Designing a minibinder against a Sua5 family protein

The target was a Sua5 family C-terminal domain-containing protein from Paenibacillaceae.

Target sequence: AAGSEAGAAGPKAGMPDGEASCGSAGAPGEAPRSPGMKYTHYAPSGRLEVVLGAEREAAETIRGLLAAAKARGEKTGVLAFDEHLSLYEGCADVVLPLGSLHDLRQAASRLYAALRRFDEEGATYMLAEGCEESGIGAAVMNRLGKAAGGRIRRV

Starting binder, the first reference: MAEARRRRRSREERRAERAELRRQVDAAGERIIERMAKEHGLGVDAYRRLLKYIKRIVKPFYPENTPEEVLDFYEYLAEAGLAQLRQ

Predicted structure:
């Protein structure tokens, strides 16, 4: 797909912030309609990293990074598939489920809400489990990667 | 009674507004997929399957995601689907 943003953006009446009169606009969905549509690439305020790898290696890496962050005094978060949540019990201040590893539609639908939840909880350092980069997983990984600023650790 | 009636009308109006918004978002998403499918020379049957698949996936997104977030997923799912079909 030529997916050219320039071609699609030219004639838009995407005026900056003209429609922000909605009042209590705390959610990303209430953000101004500015050119560039920054909310399609939502990123939490803290530092997010994605860990991609075999189950055991990824979990070991995540646990180690969470422990190091806690030692630095950070408020930690982990975003993980349901089947792996028990591996992180007690390892992070905020533990959020992505849904079943066997139904990535759940992860796709929960992704943005989970990222907003990290901000709501005040987490400063977060790790997310990665997934296969095929089908729906590609969409999830693309969004996670953007939210993480490209910080994808493959183990 | 009057209060209850006003609340009922308000809820009905809000439901209708949300349904209309969903239709508008789905229509925009369909246009994205159609444009991308044409650019990639996708046959009618493959296009219909891709569209049906994506709409089913994004349907549960609406309660927790903004219109822009849903359209973002329409675009990414179309890109991923097209990449898969060309392999």
């Amino acid at each position: 797909a030529a997916g050219s943003e320039a071609g699609a953006a030219g004639p838009k009446a995407g005026m900056p912030d003209g429609e922000a009169s909605c009042g209590s606009a705390g959610a990303p969905g209430e953000a101004p309609r500015s050119p560039g549509m920054k909310y399609t690439h939502y990123a939490p305020s803290g530092r997010l990293e994605v860990v991609l790898g075999a189950e055991r290696e990824a979990a070991e890496t995540i646990r180690g990074l969470l422990a190091a962050a806690k030692a630095r005094g950070e408020k930690t978060g982990v975003l993980a598939f349901d089947e792996h949540l028990s591996l992180y019990e007690g390892c992070a201040d905020v533990v959020l489920p992505l849904g079943s590893l066997h139904d990535l539609r759940q992860a796709a639908s929960r992704l943005y809400a989970a990222l907003r939840r990290f901000d709501e909880e005040g987490a400063t350092y977060m790790l997310a489990e990665g997934c296969e980069e095929s089908g729906i997983g590609a969409a999830v990984m693309n969004r996670l990667g953007k939210a993480a600023g490209g910080r994808i650790r493959r183990v | 009674m009057a209060e209850a009636r006003r609340r009922r009308r308000s809820r009905e109006e809000r439901r209708a507004e949300r349904a209309e918004l969903r239709r508008q978002v789905d229509a925009a998403g369909e246009r994205i997929i159609e444009r991308m499918a044409k650019e990639h020379g996708l046959g009618v049957d493959a296009y219909r399957r891709l569209l049906k698949y994506i709409k089913r996936i994004v349907k549960p997104f609406y309660p927790e995601n903004t219109p822009e977030e849903v359209l973002d997923f329409y675009e990414y799912l179309a890109e991923a689907g097209l990449a898969q079909l060309r392999q």

All structures and effects on binding described here were computed, not measured.

The first round put proline in place of Glu68 and glycine in place of Glu69. This binder was predicted to bind far more weakly. Glu68 had made no steady contact, but Glu69, in the binder's third helix, had packed on the target's Tyr112 and formed a salt bridge with its Arg116. The variant could not be placed reliably, perhaps because it lacked that side chain, or because proline and glycine both destabilize helices.

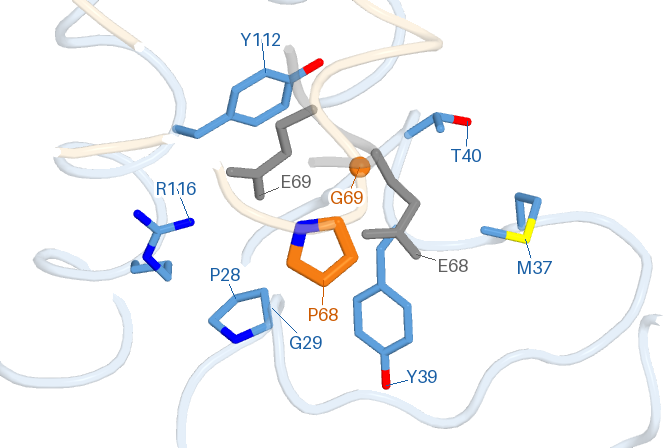
Proline at 68 and glycine at 69 near target Tyr112 and Arg116, with old side chains gray, new ones orange and target residues blue. In every panel, a dashed line is a polar contact in that particular model; the text goes by what most predictions agree on, which may be fewer bonds.

Next came glutamate in place of Pro60 and methionine in place of Phe61, in the second helix. Predicted binding was judged far better, and this became the reference. Where proline had made no lasting contact, Glu60 packed and paired with the target's Arg105 and formed a backbone hydrogen bond to its Ser109. Phe61 had rested on target Ala108 and Ser109, whereas flexible Met61 reached Ala108 and Tyr112. The pose shifted, and binder Phe73 gained target Val140. Complementary charge and better packing may both have contributed.

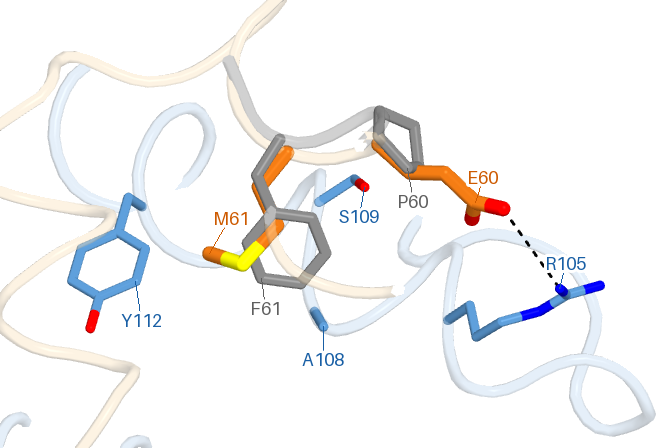
Glutamate at 60 and methionine at 61 beside target Arg105, Ala108, Ser109 and Tyr112.

With glycine in place of Arg8 and aspartate in place of Tyr76, the binder held the target far less firmly in the model. Position 8 lay outside the interface. Asp76 kept the tyrosine's contacts with target Ala139, Asn142 and Arg143 and added salt bridges to Arg143 and Lys146, but binder Asp72 lost its own bridge to Arg143. The new charge pairs may have been poor compensation for an aromatic ring, though glycine could also have weakened the first helix.

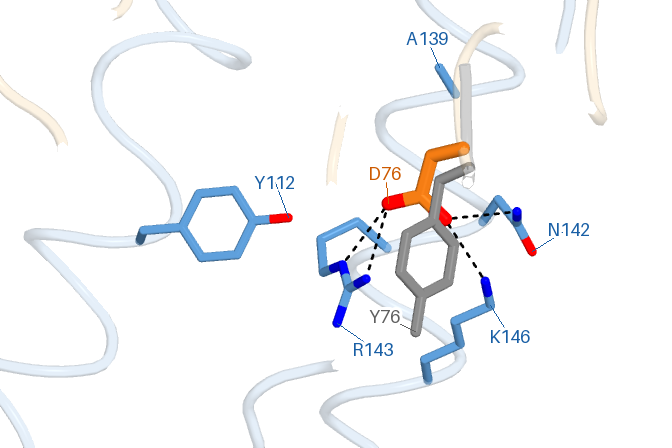
Aspartate at 76 with target Ala139, Asn142, Arg143 and Lys146.

Following serine in place of Gly43 and leucine in place of Gly81, the binder was predicted to bind more strongly, and both mutations were carried forward. Neither glycine had engaged the target, nor did Ser43 in its loop. Leu81, however, packed on target Gly135, and in the shifted pose binder Gln84 reached Ser134 and the backbone of Glu133. Leucine probably helped by covering exposed backbone and steadying the third helix, although its effect was not separated from the serine's.

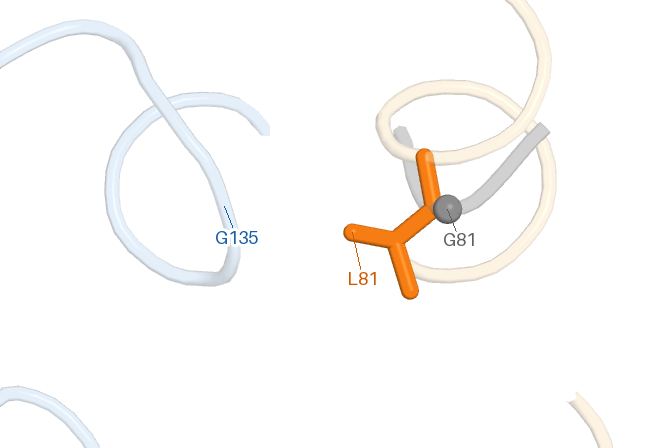
Leucine at 81 beside target Gly135.

A variant with valine in place of Ile57 and histidine in place of Ala80 was judged far worse in predicted binding. The shorter Val57 kept target Ile136 but lost Arg105. Ala80 had sat against target Ala138 and Ala139, while His80 touched Ala138 and hydrogen-bonded to the backbone of Gly135. Binder Leu81 and Gln84 lost contacts with the target's 133–135 loop, as though the ring had pushed the helix end away.

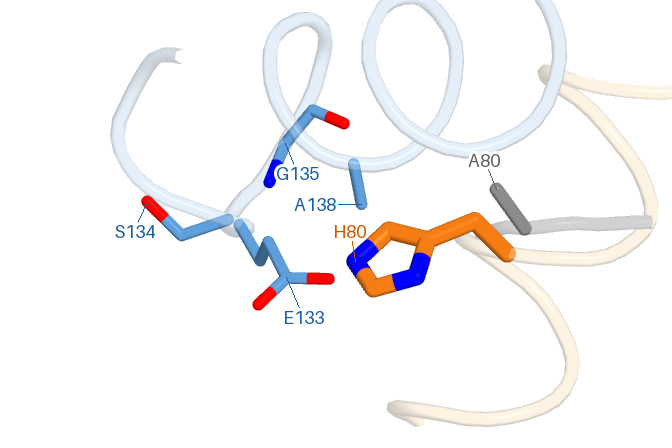
Histidine at 80 near target Glu133, Ser134, Gly135 and Ala138.

With leucine in place of Tyr47 and, again, histidine in place of Ala80, the modelled hold on the target was far weaker. Position 47 made no steady contact either way. His80 retained only target Ala138, and binder Asp72 and Phe73 lost contacts with target Tyr112. As the mutation common to both rounds, histidine was the likelier cause, presumably too bulky for this spot.

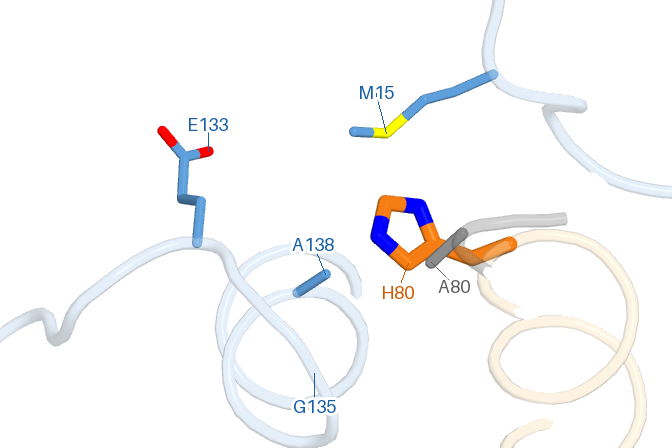
Histidine at 80 with target Glu133, Gly135 and Ala138.

Following valine in place of Ile57 and aspartate in place of Glu64, the binder was expected to bind about as strongly as before, and the reference stood. Val57 again kept only target Ile136. Asp64 preserved the loop's hydrogen bond to target Arg116, which ran through backbone and so had little apparent need for the longer side chain. Binder Glu60 lost its salt bridge, while Asn65 gained contacts with target Ser109. That valine was tolerated here pointed further to His80 in the earlier pair.

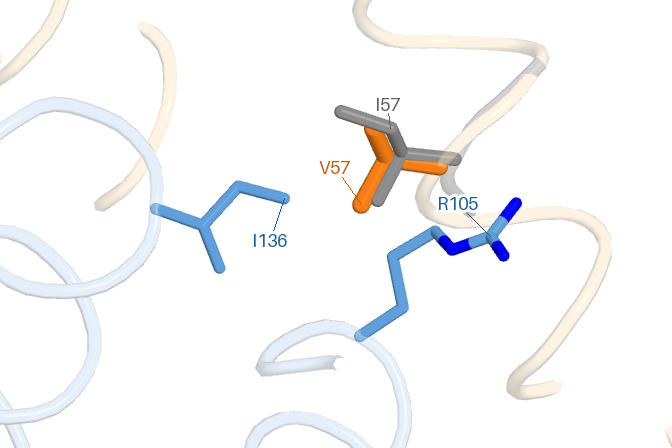
Valine at 57 near target Arg105 and Ile136.

The next variant had glutamate in place of Met61 and serine in place of Leu81. Its predicted binding was far worse, and no dependable pose emerged. Met61 had covered target Ala108 and Tyr112, and Leu81 had covered Gly135. Both mutations made nonpolar contacts polar, and burying a carboxylate at 61 would probably have been costly.

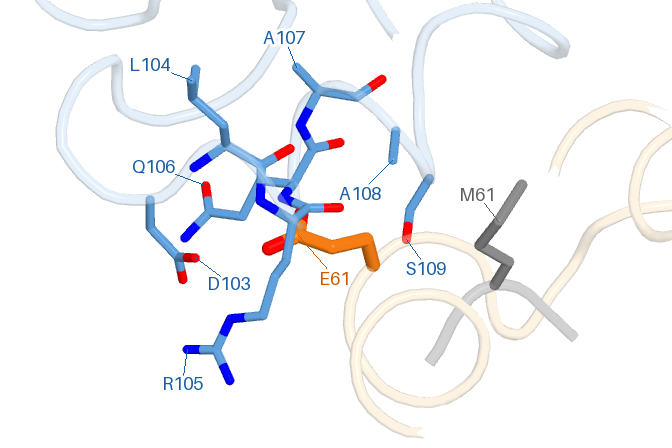
Glutamate at 61 beside target Arg105, Ala108 and Ser109.

With tryptophan in place of Tyr53 and methionine in place of Phe73, the binder held the target about as firmly in the prediction, so neither was adopted. Tyr53 had only grazed target Ile136, and Trp53 made no steady contact. Met73 kept the phenylalanine's packing on target Ala108 and Tyr112 but gave up Ala139 and Val140. A flexible hydrophobic side chain apparently served here without a ring.

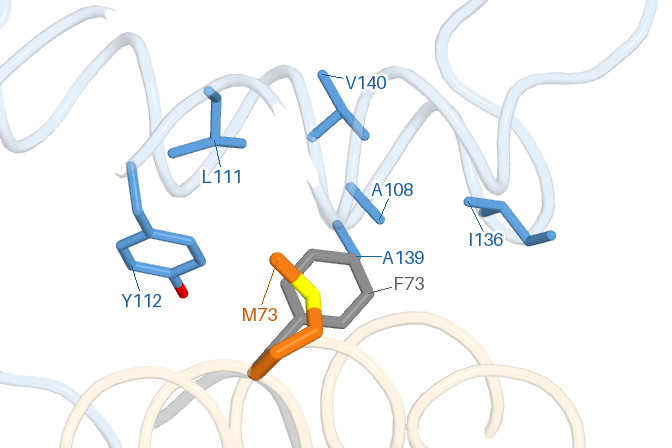
Methionine at 73 among target Ala108, Tyr112, Ala139 and Val140.

Following aspartate in place of Glu60 and leucine in place of Ala80, predicted binding was far weaker. Asp60 kept the backbone bond to target Ser109 but no longer reached Arg105. Leu80 still touched target Ala138 and Ala139, yet binder Leu77 came off Ile136 and Leu81 off Gly135. A shortened acid and a crowded helix face were both plausible causes.

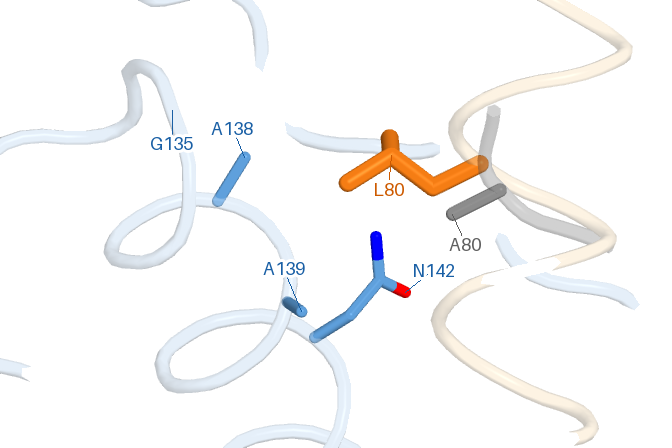
Leucine at 80 with target Gly135, Ala138, Ala139 and Asn142.

A variant with proline in place of Glu60 and aspartate in place of Asn65 was predicted to be far worse, and its position on the target was uncertain. Proline could not pair with target Arg105, though the starting binder had docked with it. Asn65 had hydrogen-bonded to the backbone of target Ser109, and aspartate, normally unable to donate such a bond, may have compounded the loss.

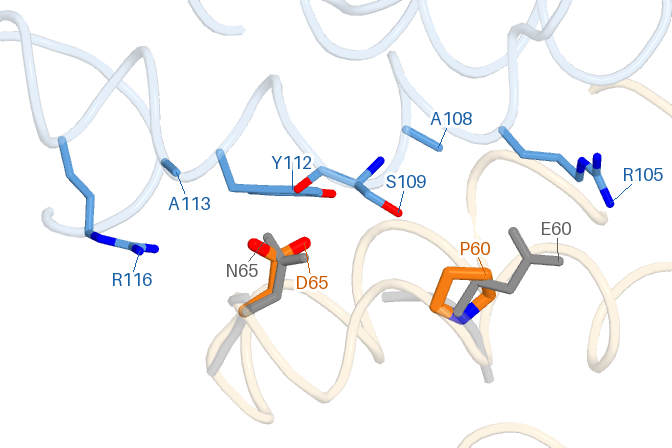
Proline at 60 and aspartate at 65 near target Arg105, Ser109 and Tyr112.

With lysine in place of Glu60 and valine in place of Glu69, the computed hold was far less firm. Lys60 made only a backbone hydrogen bond to target Arg105, and Val69 packed on Tyr112 without pairing with Arg116. Binder Asp72 also lost its bridge to target Arg143. The arginines were thus left without their acidic partners, which probably explained much of the drop.

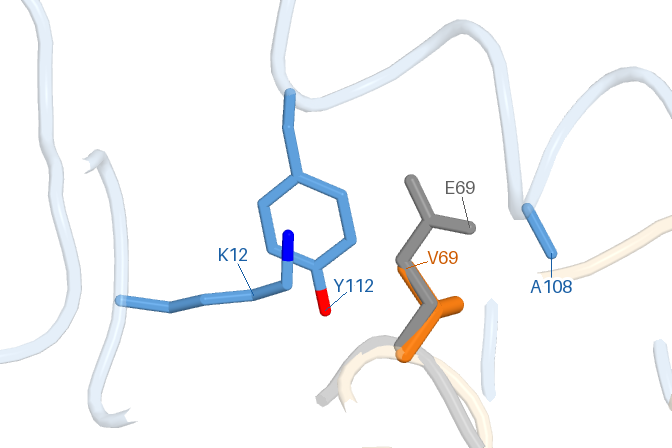
Valine at 69 near target Ala108 and Tyr112.

Following aspartate in place of Glu69 and tryptophan in place of Asp72, the binder was predicted to bind far more weakly. Asp69 preserved the contacts with target Tyr112 and Arg116. Asp72 had hydrogen-bonded to that tyrosine and paired with target Arg143, whereas Trp72 packed on Tyr39 and His41 instead. Binder Gln84 also lost loop contacts. The tryptophan looked more responsible, having traded well-matched polar interactions for bulk.

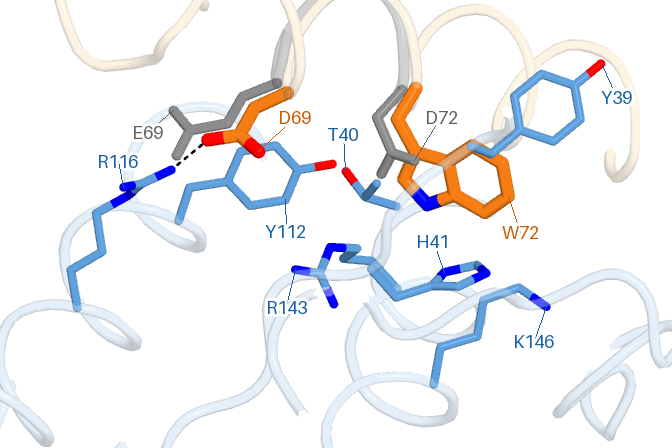
Aspartate at 69 and tryptophan at 72 with target Tyr39, His41, Tyr112, Arg116 and Arg143.

Valine in place of Glu69 was then combined with tyrosine in place of Leu77. Predicted binding was judged far worse, with no trustworthy pose. Valine again removed the charge facing target Arg116. Leu77 had fitted against target Ile136 and Ala139, a nonpolar patch where a larger, hydroxyl-bearing ring may not have had room.

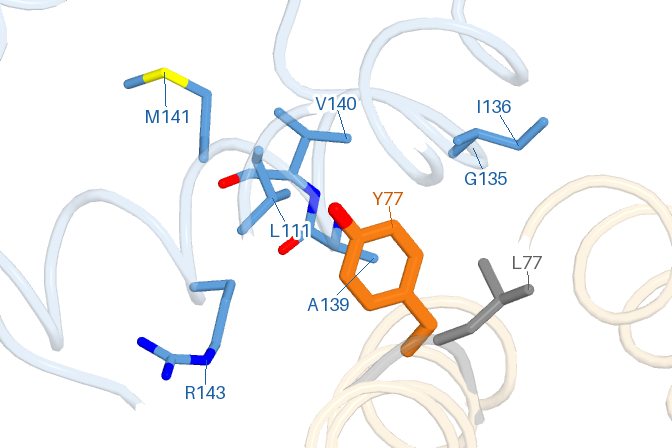
Tyrosine at 77 near target Ile136, Ala139 and Val140.

With tryptophan in place of Tyr76 and glutamate in place of Leu77, the binder was expected to hold far less firmly, and it too had no settled pose. Tyr76 had lain along target Asn142, Arg143 and Lys146. The larger indole may have fitted poorly there, but a charge facing target Ile136 and Ala139 was the more obvious chemical mismatch.

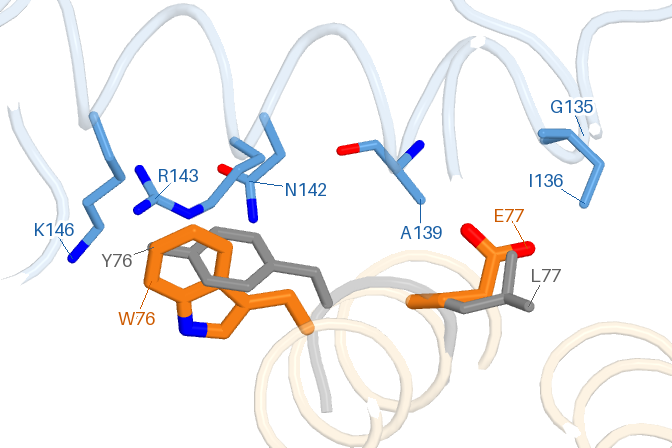
Tryptophan at 76 and glutamate at 77 with target Ile136, Ala139, Asn142, Arg143 and Lys146.

Following leucine in place of Glu60 and lysine in place of Thr66, modelled binding was far weaker. Leu60 still packed on target Arg105 but lacked both the salt bridge and the backbone bond to Ser109. Thr66 had merely brushed target Arg116, and Lys66 made no steady contact. Packing alone seemed insufficient at 60, though a lysine near that arginine may also have hurt.

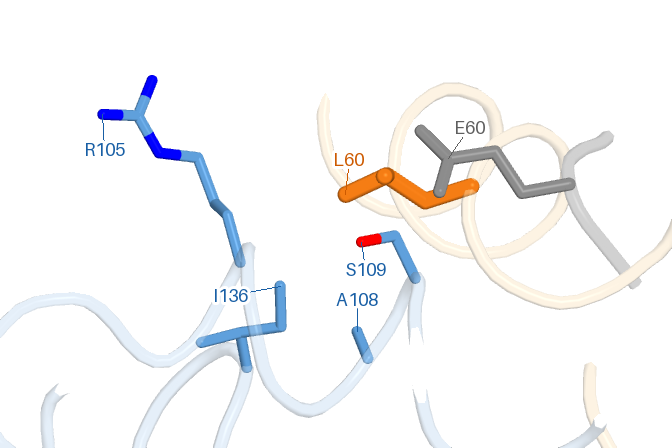
Leucine at 60 beside target Arg105, Ala108 and Ser109.

A variant with arginine in place of Glu60 and glutamate in place of Ala80 was also predicted to be far worse. Arg60 found a salt bridge with target Asp103 but brought positive charge close to Arg105. Glu80 kept the alanine's packing and hydrogen-bonded to target Asn142, while binder Phe73 lost Val140 and Gln84 lost its bond to Glu133. Repulsion and crowding may have outweighed the new polar contacts.

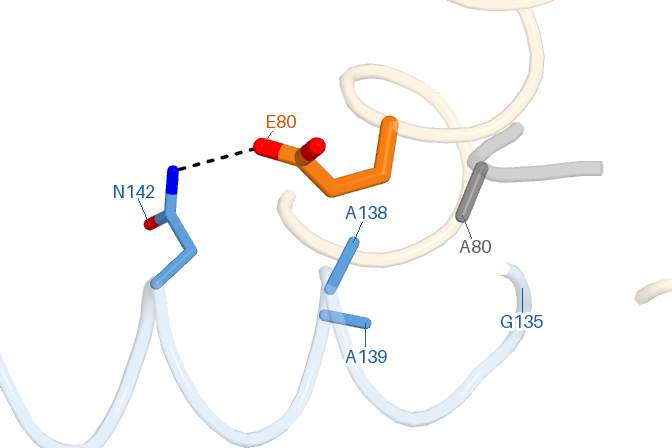
Glutamate at 80 with target Gly135, Ala138, Ala139 and Asn142.

The best design overall was the reference from the fourth round, carrying Ser43, Glu60, Met61 and Leu81. It had a confidently modelled interface and was predicted to bind far better than the starting binder.

Final sequence: MAEARRRRRSREERRAERAELRRQVDAAGERIIERMAKEHGLSVDAYRRLLKYIKRIVKEMYPENTPEEVLDFYEYLAEALLAQLRQ

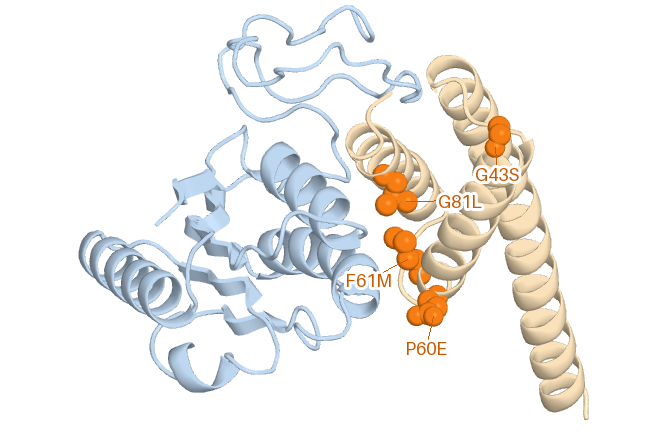
The final complex, with the target pale blue, the binder pale orange and side chains that differ from the start as orange spheres.

Mutations always came in pairs, so preferences at single positions remained inferences. The predictions favored a hydrophobic center edged with acids. Binder Met61 and Phe73 covered target Ala108 and Tyr112, Ile57 and Leu77 covered Ile136, and Tyr76 lay along Asn142, Arg143 and Lys146, with valine tolerated at 57 and methionine at 73. Around them, Glu60, Glu69 and Asp72 met target Arg105, Arg116 and Arg143 respectively, and Asn65 bonded to the backbone of Ser109. Further along the third helix, a small alanine at 80 seemed to let Leu81 and Gln84 reach the target's 133–135 loop. The predictions argued against replacing Glu60, removing the acid at 69 or 72, enlarging Ala80, and putting charge at 61 or 77, even where a replacement offered a new salt bridge or hydrogen bond.